# Side-chain replacements in a minibinder against a putative pre-16S rRNA nuclease

The target was a putative pre-16S rRNA nuclease from Synergistota.

Target sequence: MERIVAIDIGSVRVGVAVSDPFGSFAQALTVLSTKNDWIEELKKIMDTYKTSKLLVGLPLRTGGNEGPEAVNIREITETIVAKYPNFEIIFWDERFTTVIAQQYLLEGDVSRKGRKQRVDMVAASLLLQSYLDRGRSE

Starting minibinder sequence: SLIEELFESMLKFSFQILSLIIGEDSDDEEDKRLIRLLEELGRKIMAAVKKGASKSEVRRLVKEAEDKASDNRLWRKFMAYVRKKVDKVYRLA

Modelled complex:
């Protein structure tokens, strides 16, 4: 099955996850730094997994409206596509499936130093998993 | 086998999520207990699957693990999620 790479774009870090070979379960991969040429690093990841499918999280507001962060993510994605036009972008709304994961994060102690890189990787994993769980056919 | 690989992927995802929620370096004894329970469940699932366990047998293992900390609301929600993933694995296999 063609793999799907997912990114959760933050201001400092980009969390990256990939689907398993069966397209059933997400796996956290790495965190990229926005201070590096992370789009080129992403291309290397896409090549490693032989995929053109890139899932990008959109942090929509309650009610489905886009805020400034979602607009910024769309602009960043336009830059990615301009550089790599073969990438197949899938935007995924994190409101409804991410709410449960965020409730779990609030119940756990996520604020501790040293856990933020792992949180970014697993957040990308949660995003991808909600997409993989949306249905059996696509 | 396909079903063993699918369960390995499912368990890896489940561990990554639980580790995020509670933190891998937590000093909380309840958090450590939940990690140990998930590790034990994972071992039991893999052992049963290697012997050709049915979906109902694996679901029973999940129920037994759930009952070990059924007073914990996070654990109950997490085990319900794991149960749904068990069903998904058997549908794909």
């Amino acid at each position: 099955m063609e793999r799907i790479v997912a990114i959760d774009i933050g201001s400092v870090r980009v969390g990256v996850a990939v689907s398993d070979p069966f397209g059933s379960f997400a796996q956290a991969l790495t965190v990229l730094s926005t201070k590096n040429d992370w789009i080129e690093e992403l291309k290397k990841i896409m090549d490693t997994y032989k995929t053109s499918k890139l899932l990008v999280g959109l942090p929509l507001r309650t009610g489905g409206n886009e805020g400034p962060e979602a607009v910024n993510i769309r602009e960043i994605t336009e830059t990615i596509v301009a550089k790599y036009p073969n990438f197949e972008i899938i935007f995924w709304d994190e409101r409804f499936t991410t709410v449960i994961a965020q409730q779990y994060l609030l119940e756990g102690d996520v604020s501790r130093k040293g856990r933020k890189q792992r949180v970014d990787m697993v957040a990308a994993s949660l995003l991808l998993q909600s997409y993989l769980d949306r249905g059996r056919s696509e | 086998s396909l079903i063993e690989e699918l369960f390995e992927s499912m368990l890896k995802f489940s561990f990554q999520i639980l580790s995020l929620i509670i933190g891998e370096d937590s000093d909380d004894e309840e958090d450590k207990r939940l990690i140990r329970l998930l590790e034990e469940l994972g071992r039991k699932i893999m052992a049963a699957v290697k012997k050709g366990a049915s979906k109902s047998e694996v679901r029973r293992l999940v129920k037994e693990a759930e009952d070990k900390a059924s007073d914990n609301r996070l654990w109950r929600k997490f085990m319900a999620y794991v149960r749904k993933k068990v069903d998904k694995v058997y549908r794909l296999a």

Every structure and change in binding described here was predicted by computation, and none was measured.

## Round 1: K12Q

Binding was evaluated for K12Q, which was predicted to hurt it. Lys12, in the binder's helix 1, had only grazed target Gln27, yet the glutamine variant could not be placed reliably on the target. So faint a contact did not explain the loss, and the starting design remained the parent sequence.

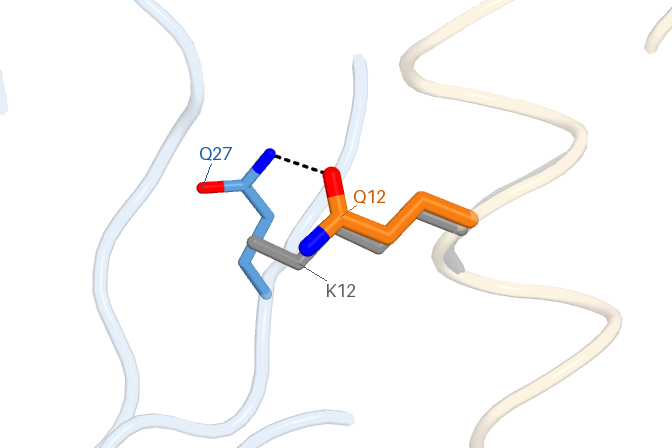
K12Q beside target Gln27, with the old side chain in gray, the new one in orange and the target residue in blue. The close-ups each come from a single predicted structure, whose polar contacts are dashed; the text counts only contacts that most of the models share.

## Round 2: E24W and L92F

The bottom line on E24W with L92F was poorer predicted binding. In the binder, loop residue Glu24 had no lasting partner, while Leu92 in helix 4 brushed target Ser24 and Arg136. The aromatic pair left the binding arrangement uncertain and was dropped, with neither replacement separately to blame.

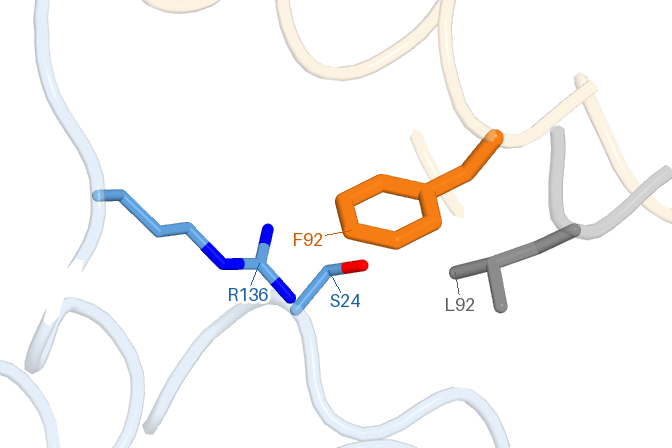
L92F near target Ser24 and Arg136.

## Round 3: F78L and R91D

With F78L and R91D introduced into helix 4, the binder's predicted affinity fell. Phe78 had lightly touched target Tyr104, and Arg91 had sat near the similarly charged target Arg136. Aspartate might have relieved that repulsion, but no dependable complex emerged to show it, and both replacements were discarded.

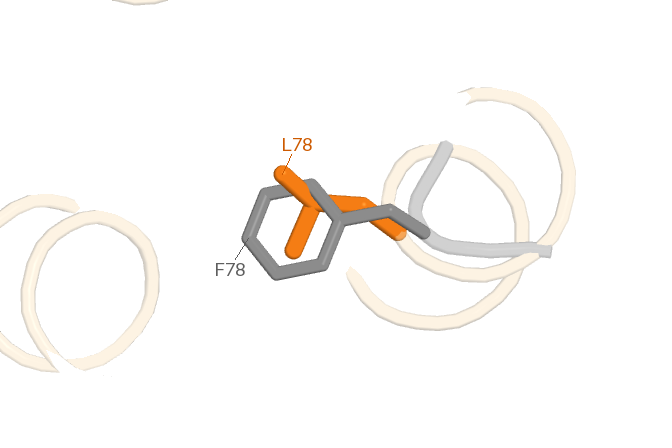
F78L, with the variant laid onto the earlier design's pose and no target residue close enough to draw.

## Round 4: L20P

When evaluated, L20P neither helped nor hurt predicted binding. Leu20 in the binder's helix 1 had rested against target Val119 and Val122, whereas proline met Arg118 and Val122. Binder Phe13 also reached target Phe25, and binder Arg73 formed a salt bridge with target Glu107. These gains may have offset proline's usual strain on a helix. The parent sequence kept leucine.

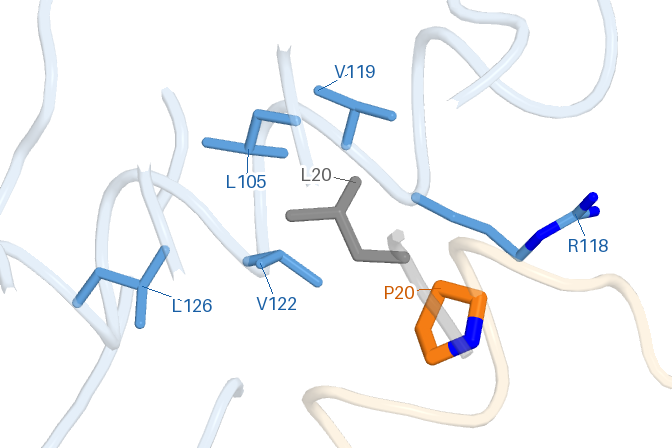
L20P among target Leu105, Arg118, Val119, Val122 and Leu126.

## Round 5: L92D

The bottom line on L92D was greatly improved predicted binding. Where leucine had skimmed target Ser24 and Arg136, aspartate hydrogen-bonded to Ser24. A small acidic group at this end of binder helix 4 probably suited those polar and basic neighbors better than a hydrocarbon did.

Binder Phe13 gained contact with target Phe25 as binder Ser9 lost it. Binder Leu20 also left target Val119, and binder Lys88 gave up its hydrogen bond to the target's Ser24 backbone. L92D entered the parent sequence.

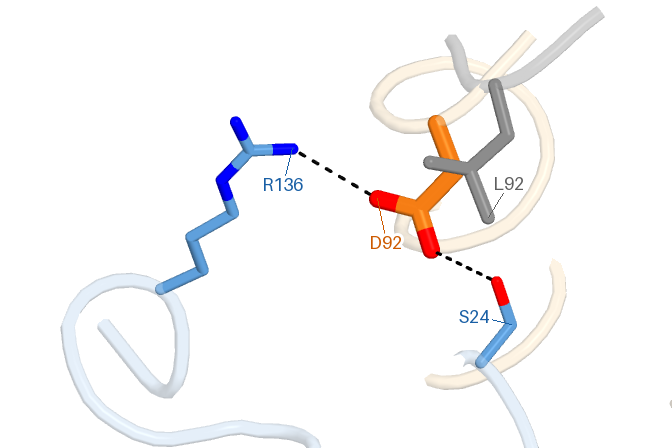
L92D near target Ser24 and Arg136.

## Round 6: Y81R and D92Q

With Y81R and D92Q introduced into binder helix 4, modelled affinity fell. Tyr81 had leaned on target Ile100; arginine instead lay against target Gln103 and Tyr104, hydrogen-bonding to the former. Gln92 preserved the bond to target Ser24, but binder Lys85 lost its salt bridge to target Asp133. That loss, the missing ring or the missing negative charge could each have mattered. Neither replacement was kept.

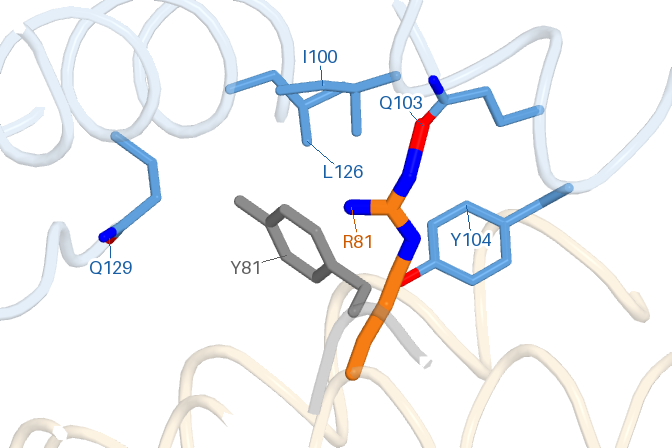
Y81R with target Ile100, Gln103, Tyr104, Leu126 and Gln129.

## Round 7: K85R

Binding was evaluated for K85R, which was predicted to hurt it severely. In binder helix 4, both lysine and arginine lay against target Phe25 and paired with target Asp133. Binder Lys77 even gained a salt bridge to target Glu107, and binder Tyr81 reached target Leu126. The contacts did not explain the drop, though arginine's broader tip may have fitted less well. Lysine stayed.

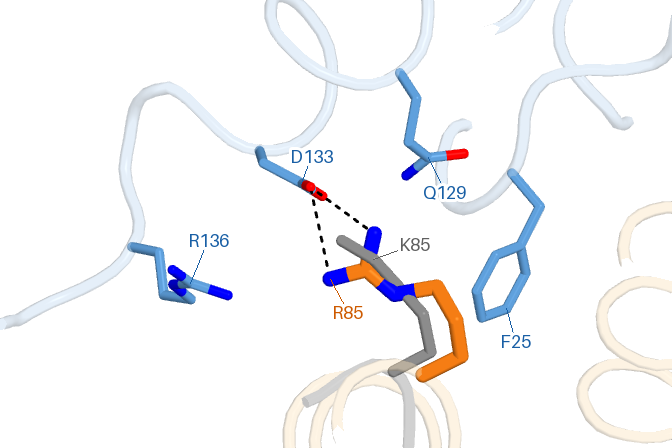
K85R with target Phe25, Gln129, Asp133 and Arg136.

## Round 8: F13M and F78H

For F13M with F78H, the verdict was improved predicted binding. In binder helix 1, Met13 retained phenylalanine's contacts with target Phe25 and Gln129 but not Ala26. In helix 4, His78 settled against target Tyr104 and hydrogen-bonded to it, a bond the phenylalanine ring could not supply.

Binder Gln16, Ile21 and Tyr81 also gained packing against target Ala28, Val122 and Leu126, respectively. The new hydrogen bond and methionine's flexibility were both plausible contributors, but neither replacement was tested alone. Both joined the parent sequence.

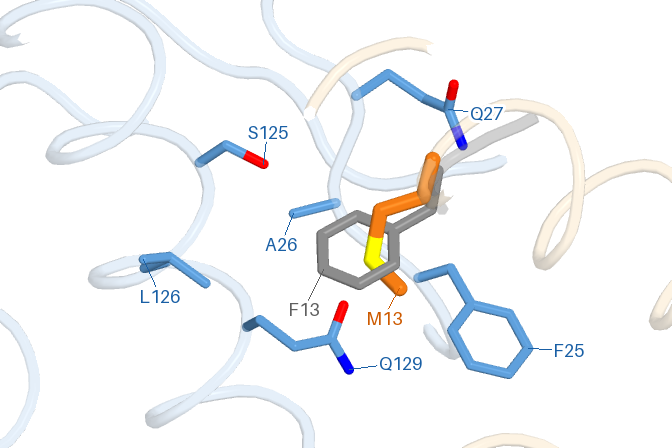
F13M among target Phe25, Ala26, Gln27, Ser125, Leu126 and Gln129.

## Round 9: K85Q

With K85Q introduced, predicted affinity fell sharply. Binder Lys85 had contacted target Phe25 and Gln129 while forming its salt bridge to Asp133; neutral glutamine kept only Phe25. Binder Lys88 also lost a hydrogen bond to the backbone of target Leu132. Together with K85R, this suggested that the site needed lysine's shape as well as its charge. The parent sequence was unchanged.

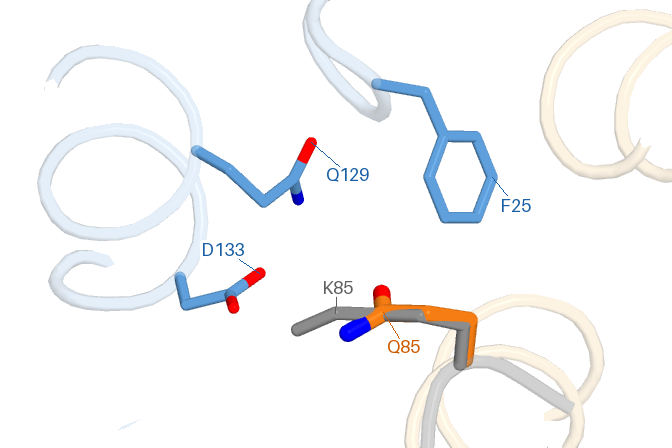
K85Q with target Phe25, Gln129 and Asp133.

## Round 10: I17L

On evaluation, I17L neither helped nor hurt computed binding. Isoleucine in binder helix 1 had touched target Tyr104, whereas leucine touched target Val122 and Leu126. One hydrophobic contact patch apparently substituted for another, and Ile17 was retained.

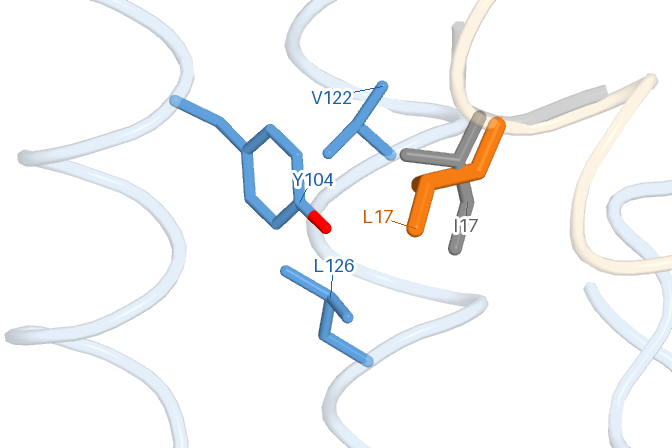
I17L with target Tyr104, Val122 and Leu126.

## Round 11: L6I and L20D

The bottom line on L6I with L20D was much poorer predicted binding. In binder helix 1, Leu6 had rested on target Phe22, while Leu20 had nestled against target Arg118, Met121 and Val122, its backbone hydrogen-bonded to Arg118. The variant gave no trustworthy bound structure and was dropped. Placing a charge against a largely hydrophobic patch was a likely cost, although L6I could also have contributed.

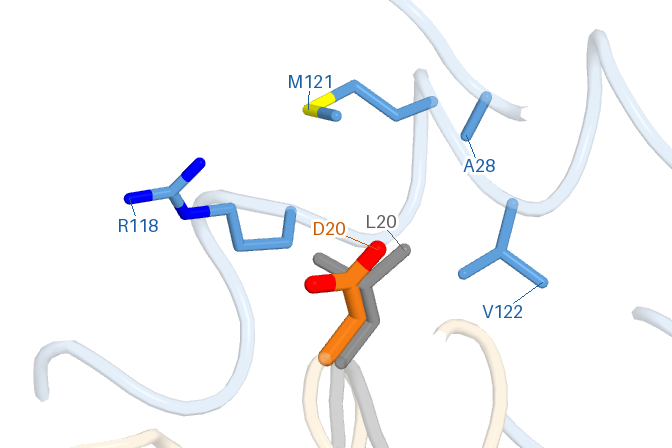
L20D with target Ala28, Arg118, Met121 and Val122.

## Round 12: L20Y and K77R

Once L20Y and K77R were introduced, the binder's expected affinity declined. Tyr20 kept leucine's contacts and added target Ala28. In helix 4, Arg77 kept lysine's contact with target Gln103 and added Tyr104 and a salt bridge to Glu107. These added contacts did not account for the decline, and the pair was set aside.

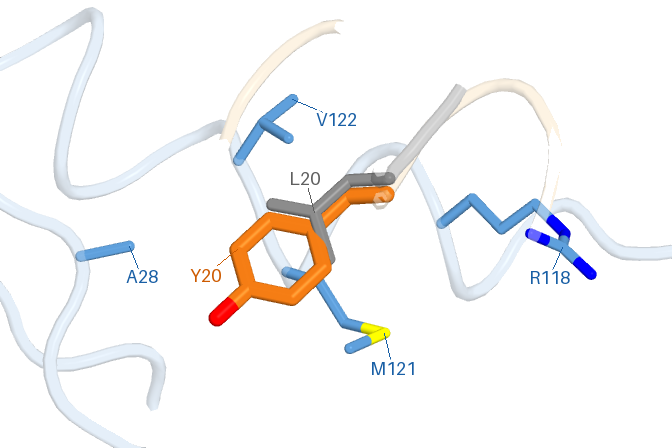
L20Y with target Ala28, Arg118, Met121 and Val122.

## Round 13: K77V

Binding was evaluated for K77V, which was predicted to help it. Binder Lys77 had met target Gln103, but valine lay against both Gln103 and Tyr104. Binder Ile21 also gained contact with target Val110, and binder Tyr81 with target Ile100. A compact nonpolar side chain probably suited the tyrosine ring and let neighboring residues settle closer. K77V was carried into the parent sequence.

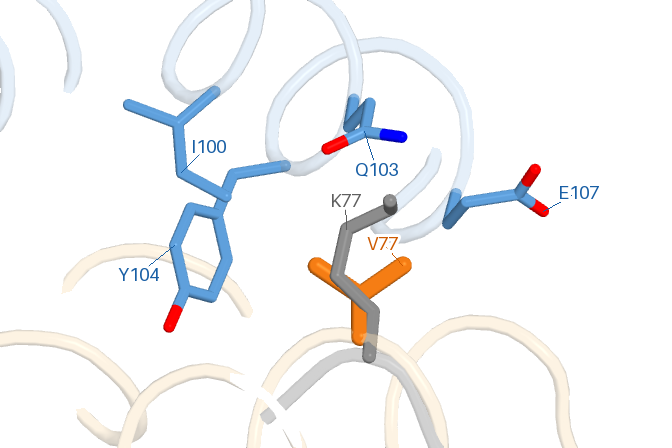
K77V with target Ile100, Gln103, Tyr104 and Glu107.

## Round 14: E5S and L6S

For E5S with L6S, the result was poorer predicted binding. Glu5 and Leu6 in binder helix 1 had both lain against target Phe22, and neither serine held a stable contact. The binder shifted, its Leu2 leaving target Phe22 and its Ser9 losing a hydrogen bond to target Asp20. Binder Lys12 and Gln16 found target Phe25, apparently without compensating. Serine was probably too short and polar to cover the Phe22 ring, and neither replacement was kept.

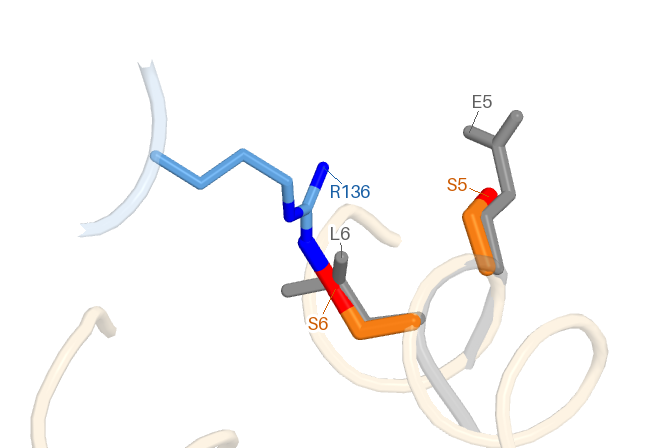
L6S and E5S, with the old binder laid onto the new pose and target Arg136 drawn.

## Round 15: Q16D

With Q16D introduced, computed affinity fell. Gln16 in binder helix 1 had lain along target Gln27 and Ala28, hydrogen-bonding to the Ala28 backbone. Aspartate scarcely reached Ala28, and binder Ile21 and Leu74 lost target Val110 and Gly108, respectively. The shorter side chain, with no hydrogen to donate, probably could not stand in for the amide. Glutamine stayed.

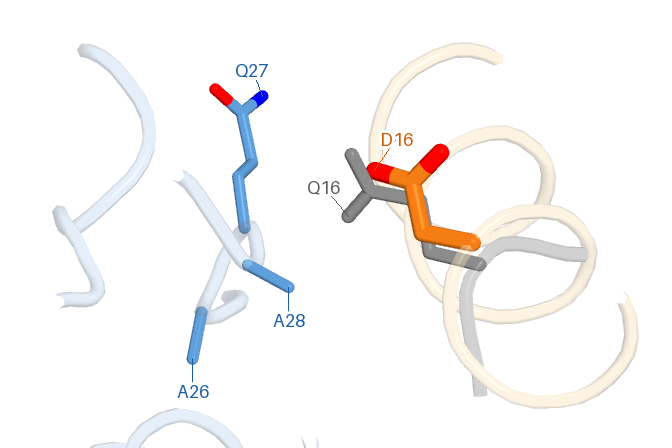
Q16D beside target Ala26, Gln27 and Ala28.

## Round 16: I22Y and L74K

Evaluated together, I22Y and L74K hurt predicted binding. In binder helix 1, Ile22 had grazed target Lys113 and Arg118, whereas tyrosine met Glu107. In helix 4, Leu74 had covered target Tyr104, Glu107 and Gly108, but lysine kept only Glu107. Binder Ile21 also lost target Val110. The reduced packing may have outweighed a new salt bridge between binder Asp25 and target Arg118. Both replacements were discarded, their separate effects unknown.

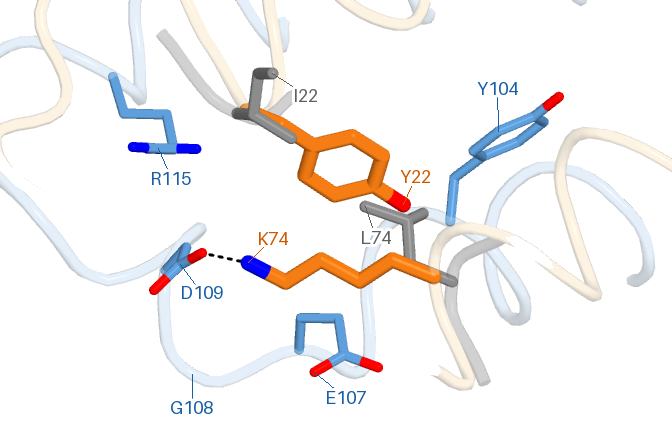
I22Y and L74K with target Tyr104, Glu107, Gly108, Asp109 and Arg115.

## The resulting design

The best design carried F13M, K77V, F78H and L92D. Its predicted binding was far better than that of the starting design, and its interface was modelled with confidence.

Final sequence: SLIEELFESMLKMSFQILSLIIGEDSDDEEDKRLIRLLEELGRKIMAAVKKGASKSEVRRLVKEAEDKASDNRLWRVHMAYVRKKVDKVYRDA

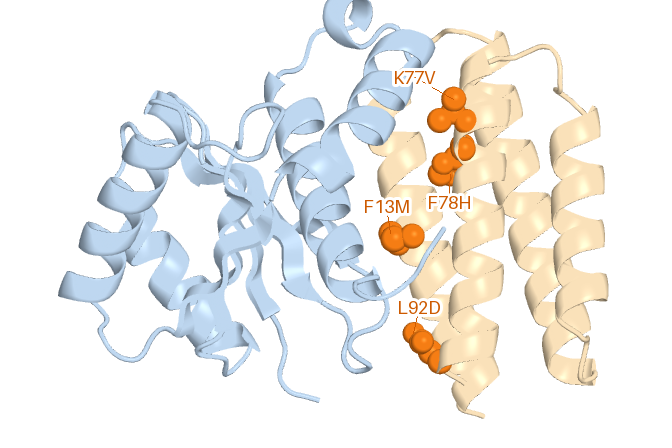
The whole final complex, with the target in pale blue, the binder in pale orange and side chains that differ from the start as orange spheres.

## What this target wants from a binder

Along binder helix 1, the predictions favored Leu2, Glu5 and Leu6 covering target Phe22, methionines at 10 and 13 against target Phe25, and Gln16 reaching the backbone of target Ala28. Nonpolar side chains at 17, 20 and 21 suited the surface around target Tyr104 and Val122, with Leu17 and Pro20 tolerated.

Along binder helix 4, they favored surrounding target Tyr104 with nonpolar Leu74, compact Val77 and hydrogen-bonding His78, with Tyr81 against target Ile100 and Leu126. Farther along, they favored lysine specifically at 85, paired like Lys88 with target Asp133, and aspartate at 92 beside target Ser24.

The predictions argued against replacing binder Lys85, even with arginine, and against K12Q, Q16D and paired serines at 5 and 6. Aspartate or tyrosine at 20 and lysine at 74 also looked risky, though each was tried only alongside another replacement. Extra contacts or salt bridges alone were no assurance of better predicted binding.